# Reading an antibody interface on a YCII-related domain-containing protein

The target is a bacterial YCII-related domain-containing protein, and the binder is an antibody Fv.

Target sequence: MSRYRLVVLSEPTAGKEDEYNEWYDQQHLGDLVAVDGIESAQRFRRVDGLPSEAAQVAPQRYLALYEIETDNIEDVLGDLMKRAGTTAMPISEALDLANATPWVFEEIGEPRKSEPPVS

Starting binder, with each chain numbered sequentially from its own first residue: VH: EVQLQQSGPELVKPGASVKISCKASGYTNTNTAINWVKQSHGKNLEWIGLIFPYDGKTRYNQKFKGKATLTVDKSSRTAYMELLSLTSEDSAVYYCARGIFWIQLFDVWGAGTTVTVSS VL: DIQMTQTTSSLSASLGDRVTISCRASQDEDLPLHWYQQKPDGTVNLLIFYNNLKNSGVPSRFSGSGSGTDYSLTISNLEQEDIATYFCQQADFDGVTFGGGTKLEIK

In silico complex, binder last:
């Protein structure tokens, strides 16, 4: 099996940010991990207000990362496509779908962890 | 704002070939597919196929294999469709359209290119 | 393969009317359905996606409904600018299928 990350940057529809976060947290993440091969999901918020020389600003305020382990990434993405917009995976009007940008990356090495300090 | 600019009308003879273009502007990402749609008699819409700009991979409606060839110039963000061995049945309006994500939901359409095959 | 049928090819109605346009899928493939509006000048716009979600800027008088094999687009208060041809669409991995279109005219 190979490991992948599905990386989704997205934005709430104007004026519907609370509805967007509620739908994402209470419904959408669970629906995503129900897809065979998607092992985990986690959301992140863009950090704003950093010094301009230190930060490039992503156009979208929110990020969702999904861990995928599968023998065939196309099967996982196909299952996603079939479920999206159905009762298995409702899509909210609070998601600005045209500004959502997904990417799929394949893992090319083992995770490197920090080591405890040596005194 | 995303826009798709299509090349102008074509008047061609039977048996010839024609190549029409679809140039994208205002894109912030390149992972969306460019789809092509034929409209016959001002009404019937038929999907011809799609191309992914980032790697040039294509999928074709079986009906149009051998008739249409899709290509892309990544540096100019221009997709092309070449129609071969033209007959009067190829006279139609041809649209390009952007699919959101890798799904076939067409949020942006070109203005259409009229191809007229006349002896 | 999925076939999409819009049995009404042309529909005439008066300004202010409630208009319903039907679309039927040949099979219940558990696929979402989308609606497009083609203006008389040929301009095509996404109107409704995933059965009932409105695209940005779509007037509130438009709504989508349905599931399984039977779907509808409703215009609750017909206006002159709604003169257009309306197409339904579904897709799967194998391809994209459009309905035959319903041309809407004002009496």
């Amino acid at each position: 099996m190979s490991r992948y990350r599905l990386v989704v940057l997205s934005e709430p529809t104007a004026g519907k940010e609370d509805e967007y976060n509620e739908w994402y947290d209470q419904q959408h993440l669970g629906d995503l991990v129900a897809v065979d091969g998607i092992e985990s999901a986690q959301r992140f918020r863009r950090v704003d207000g950093l010094p301009s020389e230190a930060a490039q600003v992503a156009p979208q305020r929110y990020l969702a990362l999904y861990e995928i382990e599968t023998d065939n990434i196309e099967d996982v993405l196909g299952d996603l496509m079939k479920r999206a917009g159905t009762t298995a995976m409702p899509i909210s009007e609070a998601l600005d779908l045209a500004n959502a940008t997904p990417w799929v990356f394949e893992e090319i090495g083992e995770p490197r962890k920090s080591e405890p300090p040596v005194s | 704002e995303v826009q798709l600019q299509q090349s102008g009308p074509e008047l061609v003879k039977p048996g010839a070939s024609v190549k029409i273009s679809c140039k994208a502007s205002g894109y912030t990402n390149t992972n969306t597919a460019i789809n092509w749609v034929k409209q016959s008699h001002g009404k019937n819409l038929e999907w011809i196929g799609l191309i992914f700009p980032y790697d040039g991979k294509t999928r074709y409606n079986q009906k149009f294999k051998g008739k249409a060839t899709l290509t892309v110039d990544k540096s100019s963000r221009t997709a092309y469709m070449e129609l071969l061995s033209l007959t009067s049945e190829d006279s139609a309006v041809y649209y390009c359209a952007r699919g959101i994500f890798w799904i076939q939901l067409f949020d942006v359409w070109g203005a259409g290119t009229t191809v007229t095959v006349s002896s | 393969d999925i076939q999409m049928t819009q049995t009404t090819s042309s529909l005439s109605a008066s300004l202010g009317d409630r208009v319903t346009i039907s679309c039927r899928a040949s099979q219940d493939e558990d696929l979402p359905l989308h609606w497009y509006q083609q203006k008389p000048d040929g301009t095509v716009n996404l109107l409704i996606f995933y059965n009932n979600l409105k695209n940005s800027g779509v007037p509130s008088r438009f709504s989508g409904s349905g599931s399984g094999t039977d779907y509808s687009l409703t215009i609750s208060n017909l206006e002159q600018e709604d003169i257009a041809t309306y197409f339904c669409q579904q897709a799967d991995f194998d391809g994209v299928t459009f309905g035959g279109g319903t041309k809407l005219e004002i009496k």

Every structure and every binding outcome below is computed from modeled complexes of target and binder, not measured.

## Light-chain and heavy-chain loops

The first variant combines light D30T and light F93Q. In the starting design, light Asp30 (CDR-L1) sits against target Thr86, and light Phe93 (CDR-L3) against target Gly78. I need a binder at least as good as this one. Does the variant clear that bar?

Prediction: No, it falls short. Neither new side chain settles into a reliable position in the model. Gln93 is polar and has no aromatic ring to lay against the target, which may contribute, but the two mutations came together and their effects can't be separated.

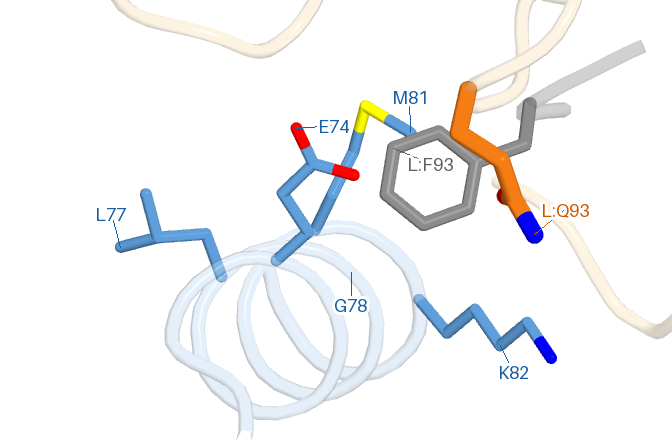
Close-up of light F93Q, with the old side chain in gray, the new one in orange, and target Glu74, Leu77, Gly78, Met81 and Lys82 in blue. Dashes in these pictures mark polar contacts in a single prediction; the discussion ignores those that don't recur across predictions.

The next variant carries heavy N31R, heavy I100H and light L53M. Heavy Asn31 (CDR-H1) hydrogen bonds to the backbone of target Pro102, heavy Ile100 (CDR-H3) grazes target Leu97, and light Leu53 (CDR-L2) rests on target Ile91 and Glu93. What do these mutations do to the interaction with the target?

Prediction: They loosen it severely. None of the three new side chains is placed with confidence, so the contacts can't show which one does the harm.

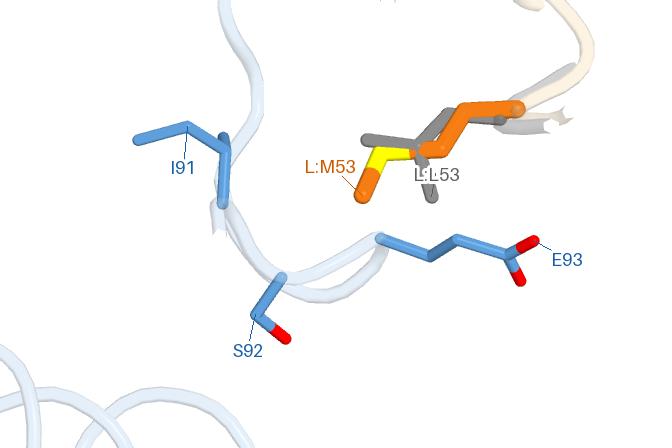
Close-up of light L53M, with target Ile91, Ser92 and Glu93.

## Light-chain CDR-L1 and CDR-L3

Light P32A changes a CDR-L1 residue that only brushes target Ala84 and Gly85. Is it an upgrade over the current lead for binding?

Prediction: Yes, it's a large upgrade, and P32A is carried forward. Ala32 now packs against target Gly85, while light Asp30 gains a hydrogen bond to target Thr87. The smaller side chain probably allows a closer fit here.

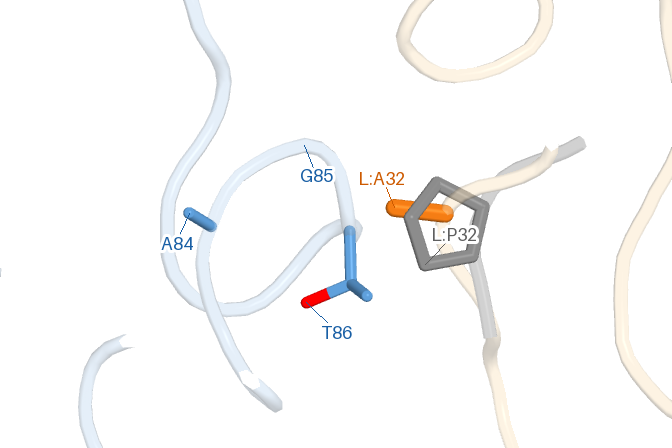
Close-up of light P32A, with target Ala84, Gly85 and Thr86.

Light L31R swaps a greasy CDR-L1 side chain, in slight contact with target Thr86, for a long, positively charged one. Is this variant at least as good as the current lead?

Prediction: Yes, it roughly matches it, though the lead stays unchanged. Arg31 makes the same slight contact with target Thr86, so little seems to be gained or lost.

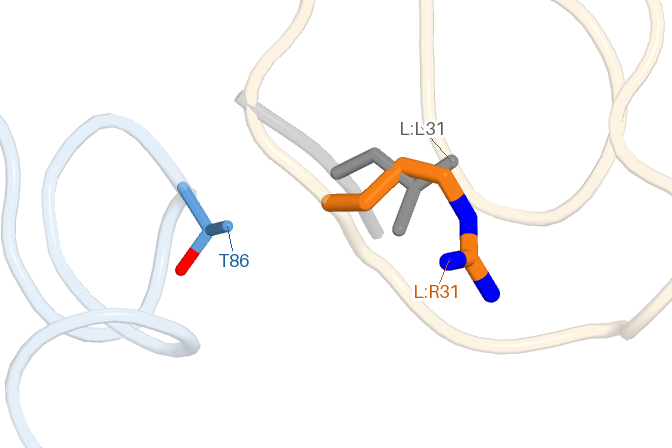
Close-up of light L31R, with target Thr86.

Now light E29D and light F93W arrive together. Light Glu29 (CDR-L1) forms a salt bridge with target Lys82, and light Phe93 packs on target Glu74, Leu77, Gly78 and Met81. How does the pair affect the interaction?

Prediction: It tightens the interaction, and both mutations are carried forward. Trp93 hydrogen bonds to target Glu74 while still packing on Glu74, Leu77 and Gly78. Asp29 has no steady target contact in this model. Trp likely suits the spot because it keeps an aromatic surface and adds a hydrogen-bonding group that Phe lacks, but no variant isolates its share.

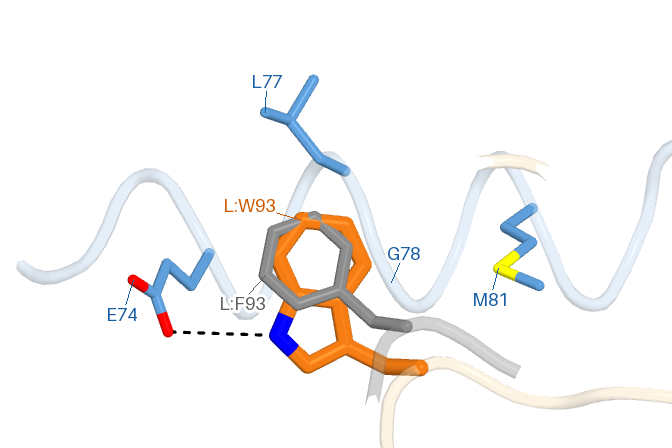
Close-up of light F93W, with target Glu74, Leu77, Gly78 and Met81.

Light L31R returns, this time on the new lead, where light Leu31 still only grazes target Thr86. Is it an upgrade now?

Prediction: No, it's a downgrade. Arg31 lightly touches target Lys82 as well as Thr86, and two positive charges close together may repel. Elsewhere, heavy Ile100 gains packing on target Ala98 and light Trp93 on target Met81, yet the prediction still worsens. The same mutation can evidently read differently in a different background.

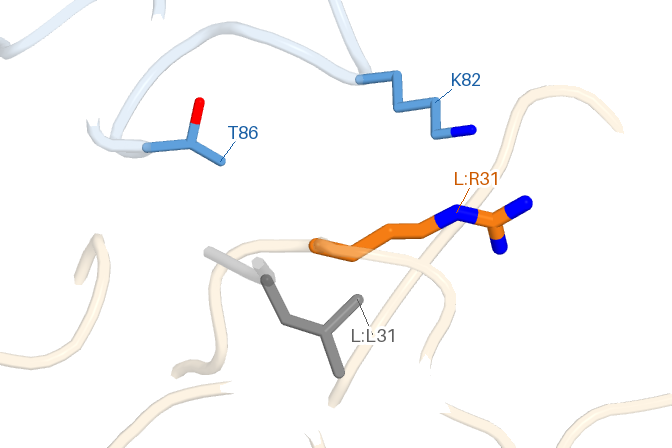
Close-up of light L31R, with target Lys82 and Thr86.

## Light-chain CDR-L2

Light Y50L replaces a CDR-L2 tyrosine that packs on target Ala84, Gly85 and Ile91. Does the variant hold up against the current lead?

Prediction: No, it falls far short. Leu50 keeps target Gly85 and Ile91 but loses Ala84. The heavy chain also shifts: Asn31 bonds to the backbone of target Ala100 instead of Pro102, Phe101 leaves Pro102, and Trp102 leaves Leu77, despite new packing by Ile100 and Ile103. A likely reason is that Leu lacks the broad aromatic ring that Tyr offers this surface.

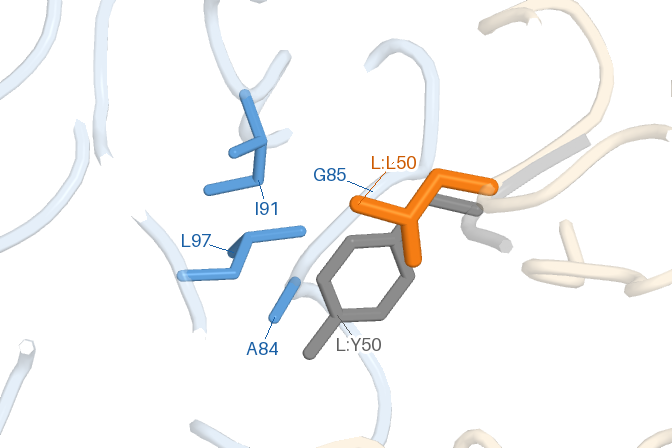
Close-up of light Y50L, with target Ala84, Gly85, Ile91 and Leu97.

## Heavy-chain CDR-H1 and CDR-H3

Heavy N31Q is paired with light L31R. Heavy Asn31 hydrogen bonds to the backbone of target Pro102, and light Leu31 grazes target Thr86. What happens to the interaction?

Prediction: It loosens. Gln31 packs on target Trp103 in place of the hydrogen bond, and light Arg31 lies against target Lys82, a like charge. Either change could contribute.

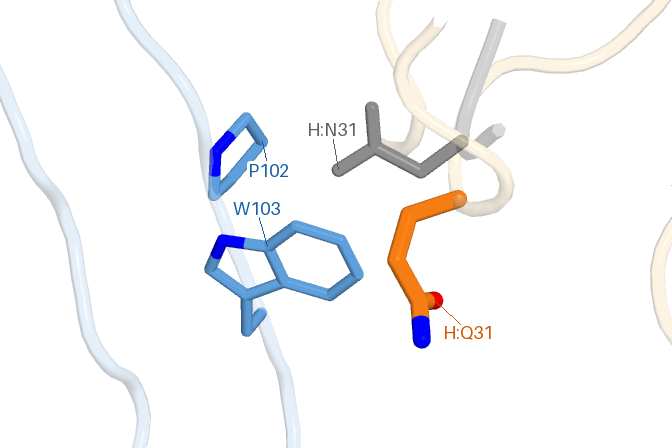
Close-up of heavy N31Q, with target Pro102 and Trp103.

Heavy I103R joins that same pair, heavy N31Q and light L31R. In the current lead, heavy Ile103 (CDR-H3) lightly touches target Met81; the other two residues make the contacts just described. Is the triple variant an upgrade?

Prediction: No, it's a steep downgrade. Arg103 packs on target Met81 and hydrogen bonds to the backbone of Lys82, Gln31 packs on Trp103, and light Arg31 packs on Thr87. Meanwhile light Trp93 loses both its hydrogen bond to and its packing on target Glu74, which may account for part of the drop.

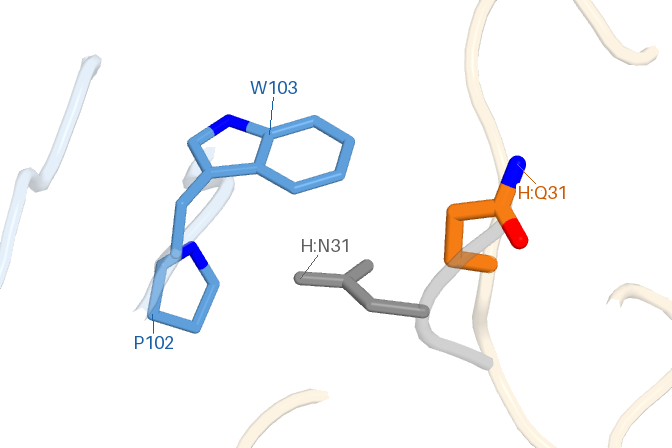
Close-up of heavy N31Q in the triple variant, with target Pro102 and Trp103.

Heavy I103R can also be tried alone, again replacing an isoleucine that lightly touches target Met81. Does it at least equal the current lead?

Prediction: No, it falls short. Arg103 does pack on target Met81, so contact alone doesn't explain the result. One plausible reason is that a charged side chain is a poor partner for a greasy methionine.

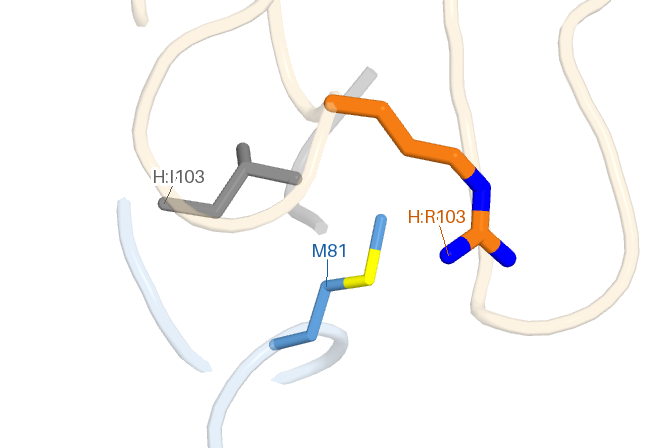
Close-up of heavy I103R, with target Met81.

## CDR-L2, its framework neighbor and CDR-H3

Light F49P alters a framework residue that packs on target Leu97. What does it do to the interaction?

Prediction: Nothing notable; the interaction holds, and the lead stays as it was. Pro49 still packs on target Leu97, probably because it too is nonpolar. Heavy Asn29 gains packing on target Thr101, and the backbone of light Lys54 gains a hydrogen bond to target Glu93, without a clear benefit.

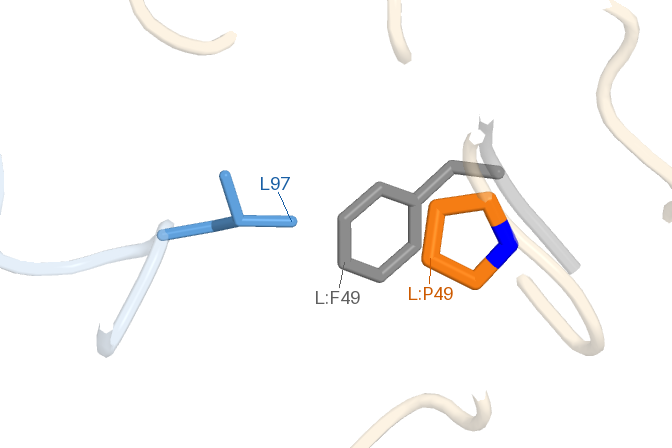
Close-up of light F49P, with target Leu97.

Heavy I100R and light L53R come next. Heavy Ile100 has no steady target contact in the current lead, while light Leu53 packs on target Ile91 and Glu93. Is this variant an upgrade?

Prediction: No, it's a severe downgrade. Light Arg53 hydrogen bonds to the backbone of target Ile91 and Ser92 and packs on Glu93, but heavy Arg100 only grazes Leu97, and light Trp93 loses its hydrogen bond to Glu74. A charge beside greasy Leu97 may be costly, though the pair isn't separated here.

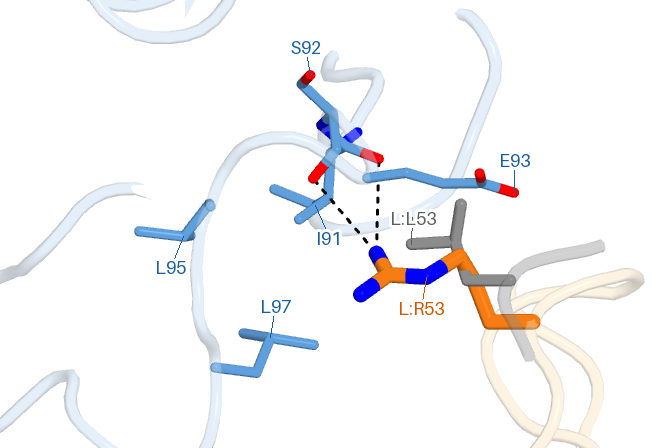
Close-up of light L53R, with target Ile91, Ser92, Glu93, Leu95 and Leu97.

Light L53R appears again, now with heavy W102L and light A91S. Heavy Trp102 packs on target Leu77 and Pro102, light Leu53 on Ile91 and Glu93, and light Ala91 (CDR-L3) barely reaches Met81. Does this variant match the current lead or better it?

Prediction: Yes, it surpasses it, and all three mutations are carried forward. Arg53 makes the same contacts as in the previous variant, with its positive charge plausibly welcome beside negative Glu93. Leu102 packs on target Met81, heavy Phe101 moves from Pro102 to Leu80 and Met81, and heavy Ile100 reaches Ala98. Ser91 has no steady contact. Credit belongs to the set, not to any one member.

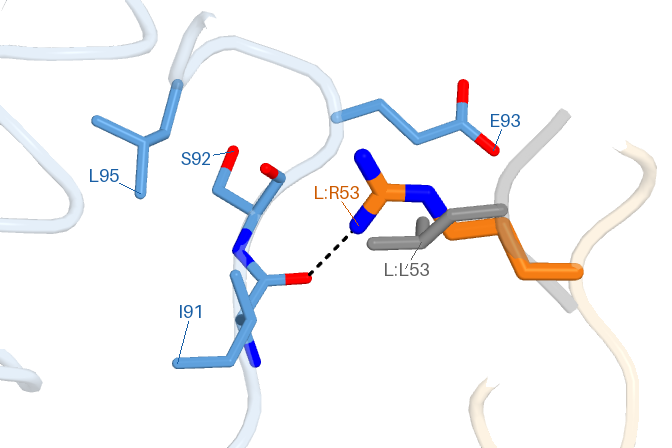
Close-up of light L53R alongside W102L and A91S, with target Ile91, Ser92, Glu93 and Leu95.

## Both chains together

Heavy N31Q, heavy I103R and light L31R are now combined on the new lead. Here heavy Asn31 packs on target Thr101, heavy Ile103 packs on Met81, and light Leu31 grazes Lys82 and Thr86. How does the interaction respond?

Prediction: It loosens badly. Gln31 only skims target Thr101 and Pro102, Arg103 finds no steady contact, and light Arg31 packs on like-charged Lys82. Heavy Phe101 leaves Leu80 and Met81, and heavy Gln104 loses its hydrogen bond to the backbone of Ala84. The losses plausibly add up, but can't be apportioned.

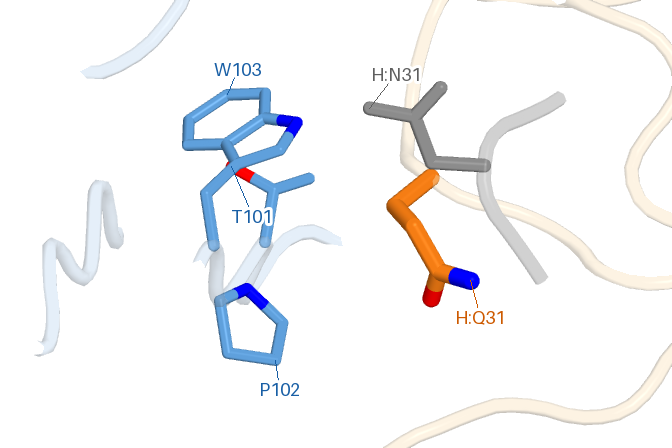
Close-up of heavy N31Q on the later lead, with target Thr101, Pro102 and Trp103.

## What this target wants from a binder

The best design overall carries light E29D, P32A, L53R, A91S and F93W, plus heavy W102L. It is predicted to bind far better than the start.

Final binder: VH: EVQLQQSGPELVKPGASVKISCKASGYTNTNTAINWVKQSHGKNLEWIGLIFPYDGKTRYNQKFKGKATLTVDKSSRTAYMELLSLTSEDSAVYYCARGIFLIQLFDVWGAGTTVTVSS VL: DIQMTQTTSSLSASLGDRVTISCRASQDDDLALHWYQQKPDGTVNLLIFYNNRKNSGVPSRFSGSGSGTDYSLTISNLEQEDIATYFCQQSDWDGVTFGGGTKLEIK

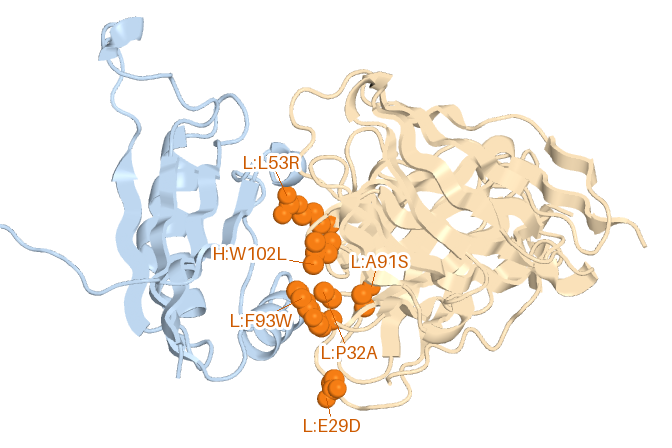
The whole final complex, with the target in pale blue, the binder in pale orange, and the side chains that differ from the start as orange spheres.

On the light chain, the predictions favor a broad aromatic at 93, ideally one that can also hydrogen bond to target Glu74, and Tyr at 50 against Gly85, Ile91 and Leu97. They favor a small residue at 32, the clearest single gain. Arg at 53 can reach the backbone of Ile91 and Ser92 beside Glu93, but it appears in both a losing and a winning combination, so its own value is unsettled. Acidic residues at 29 and 30 suit Lys82 and Thr87 in the final model.

On the heavy chain, the predictions favor greasy side chains at 100 through 103, facing target Leu80, Met81, Leu97 and Ala98, with Gln104 bonding to the backbone of Met81 and Ala84.

What to avoid is a positive charge at heavy 103, which hurts even alone, and probably one at heavy 100. Arg at light 31 is neutral at best and risks crowding Lys82. Gln at heavy 31 appears only in losing combinations, so keeping Asn is the cautious choice, not a proven rule.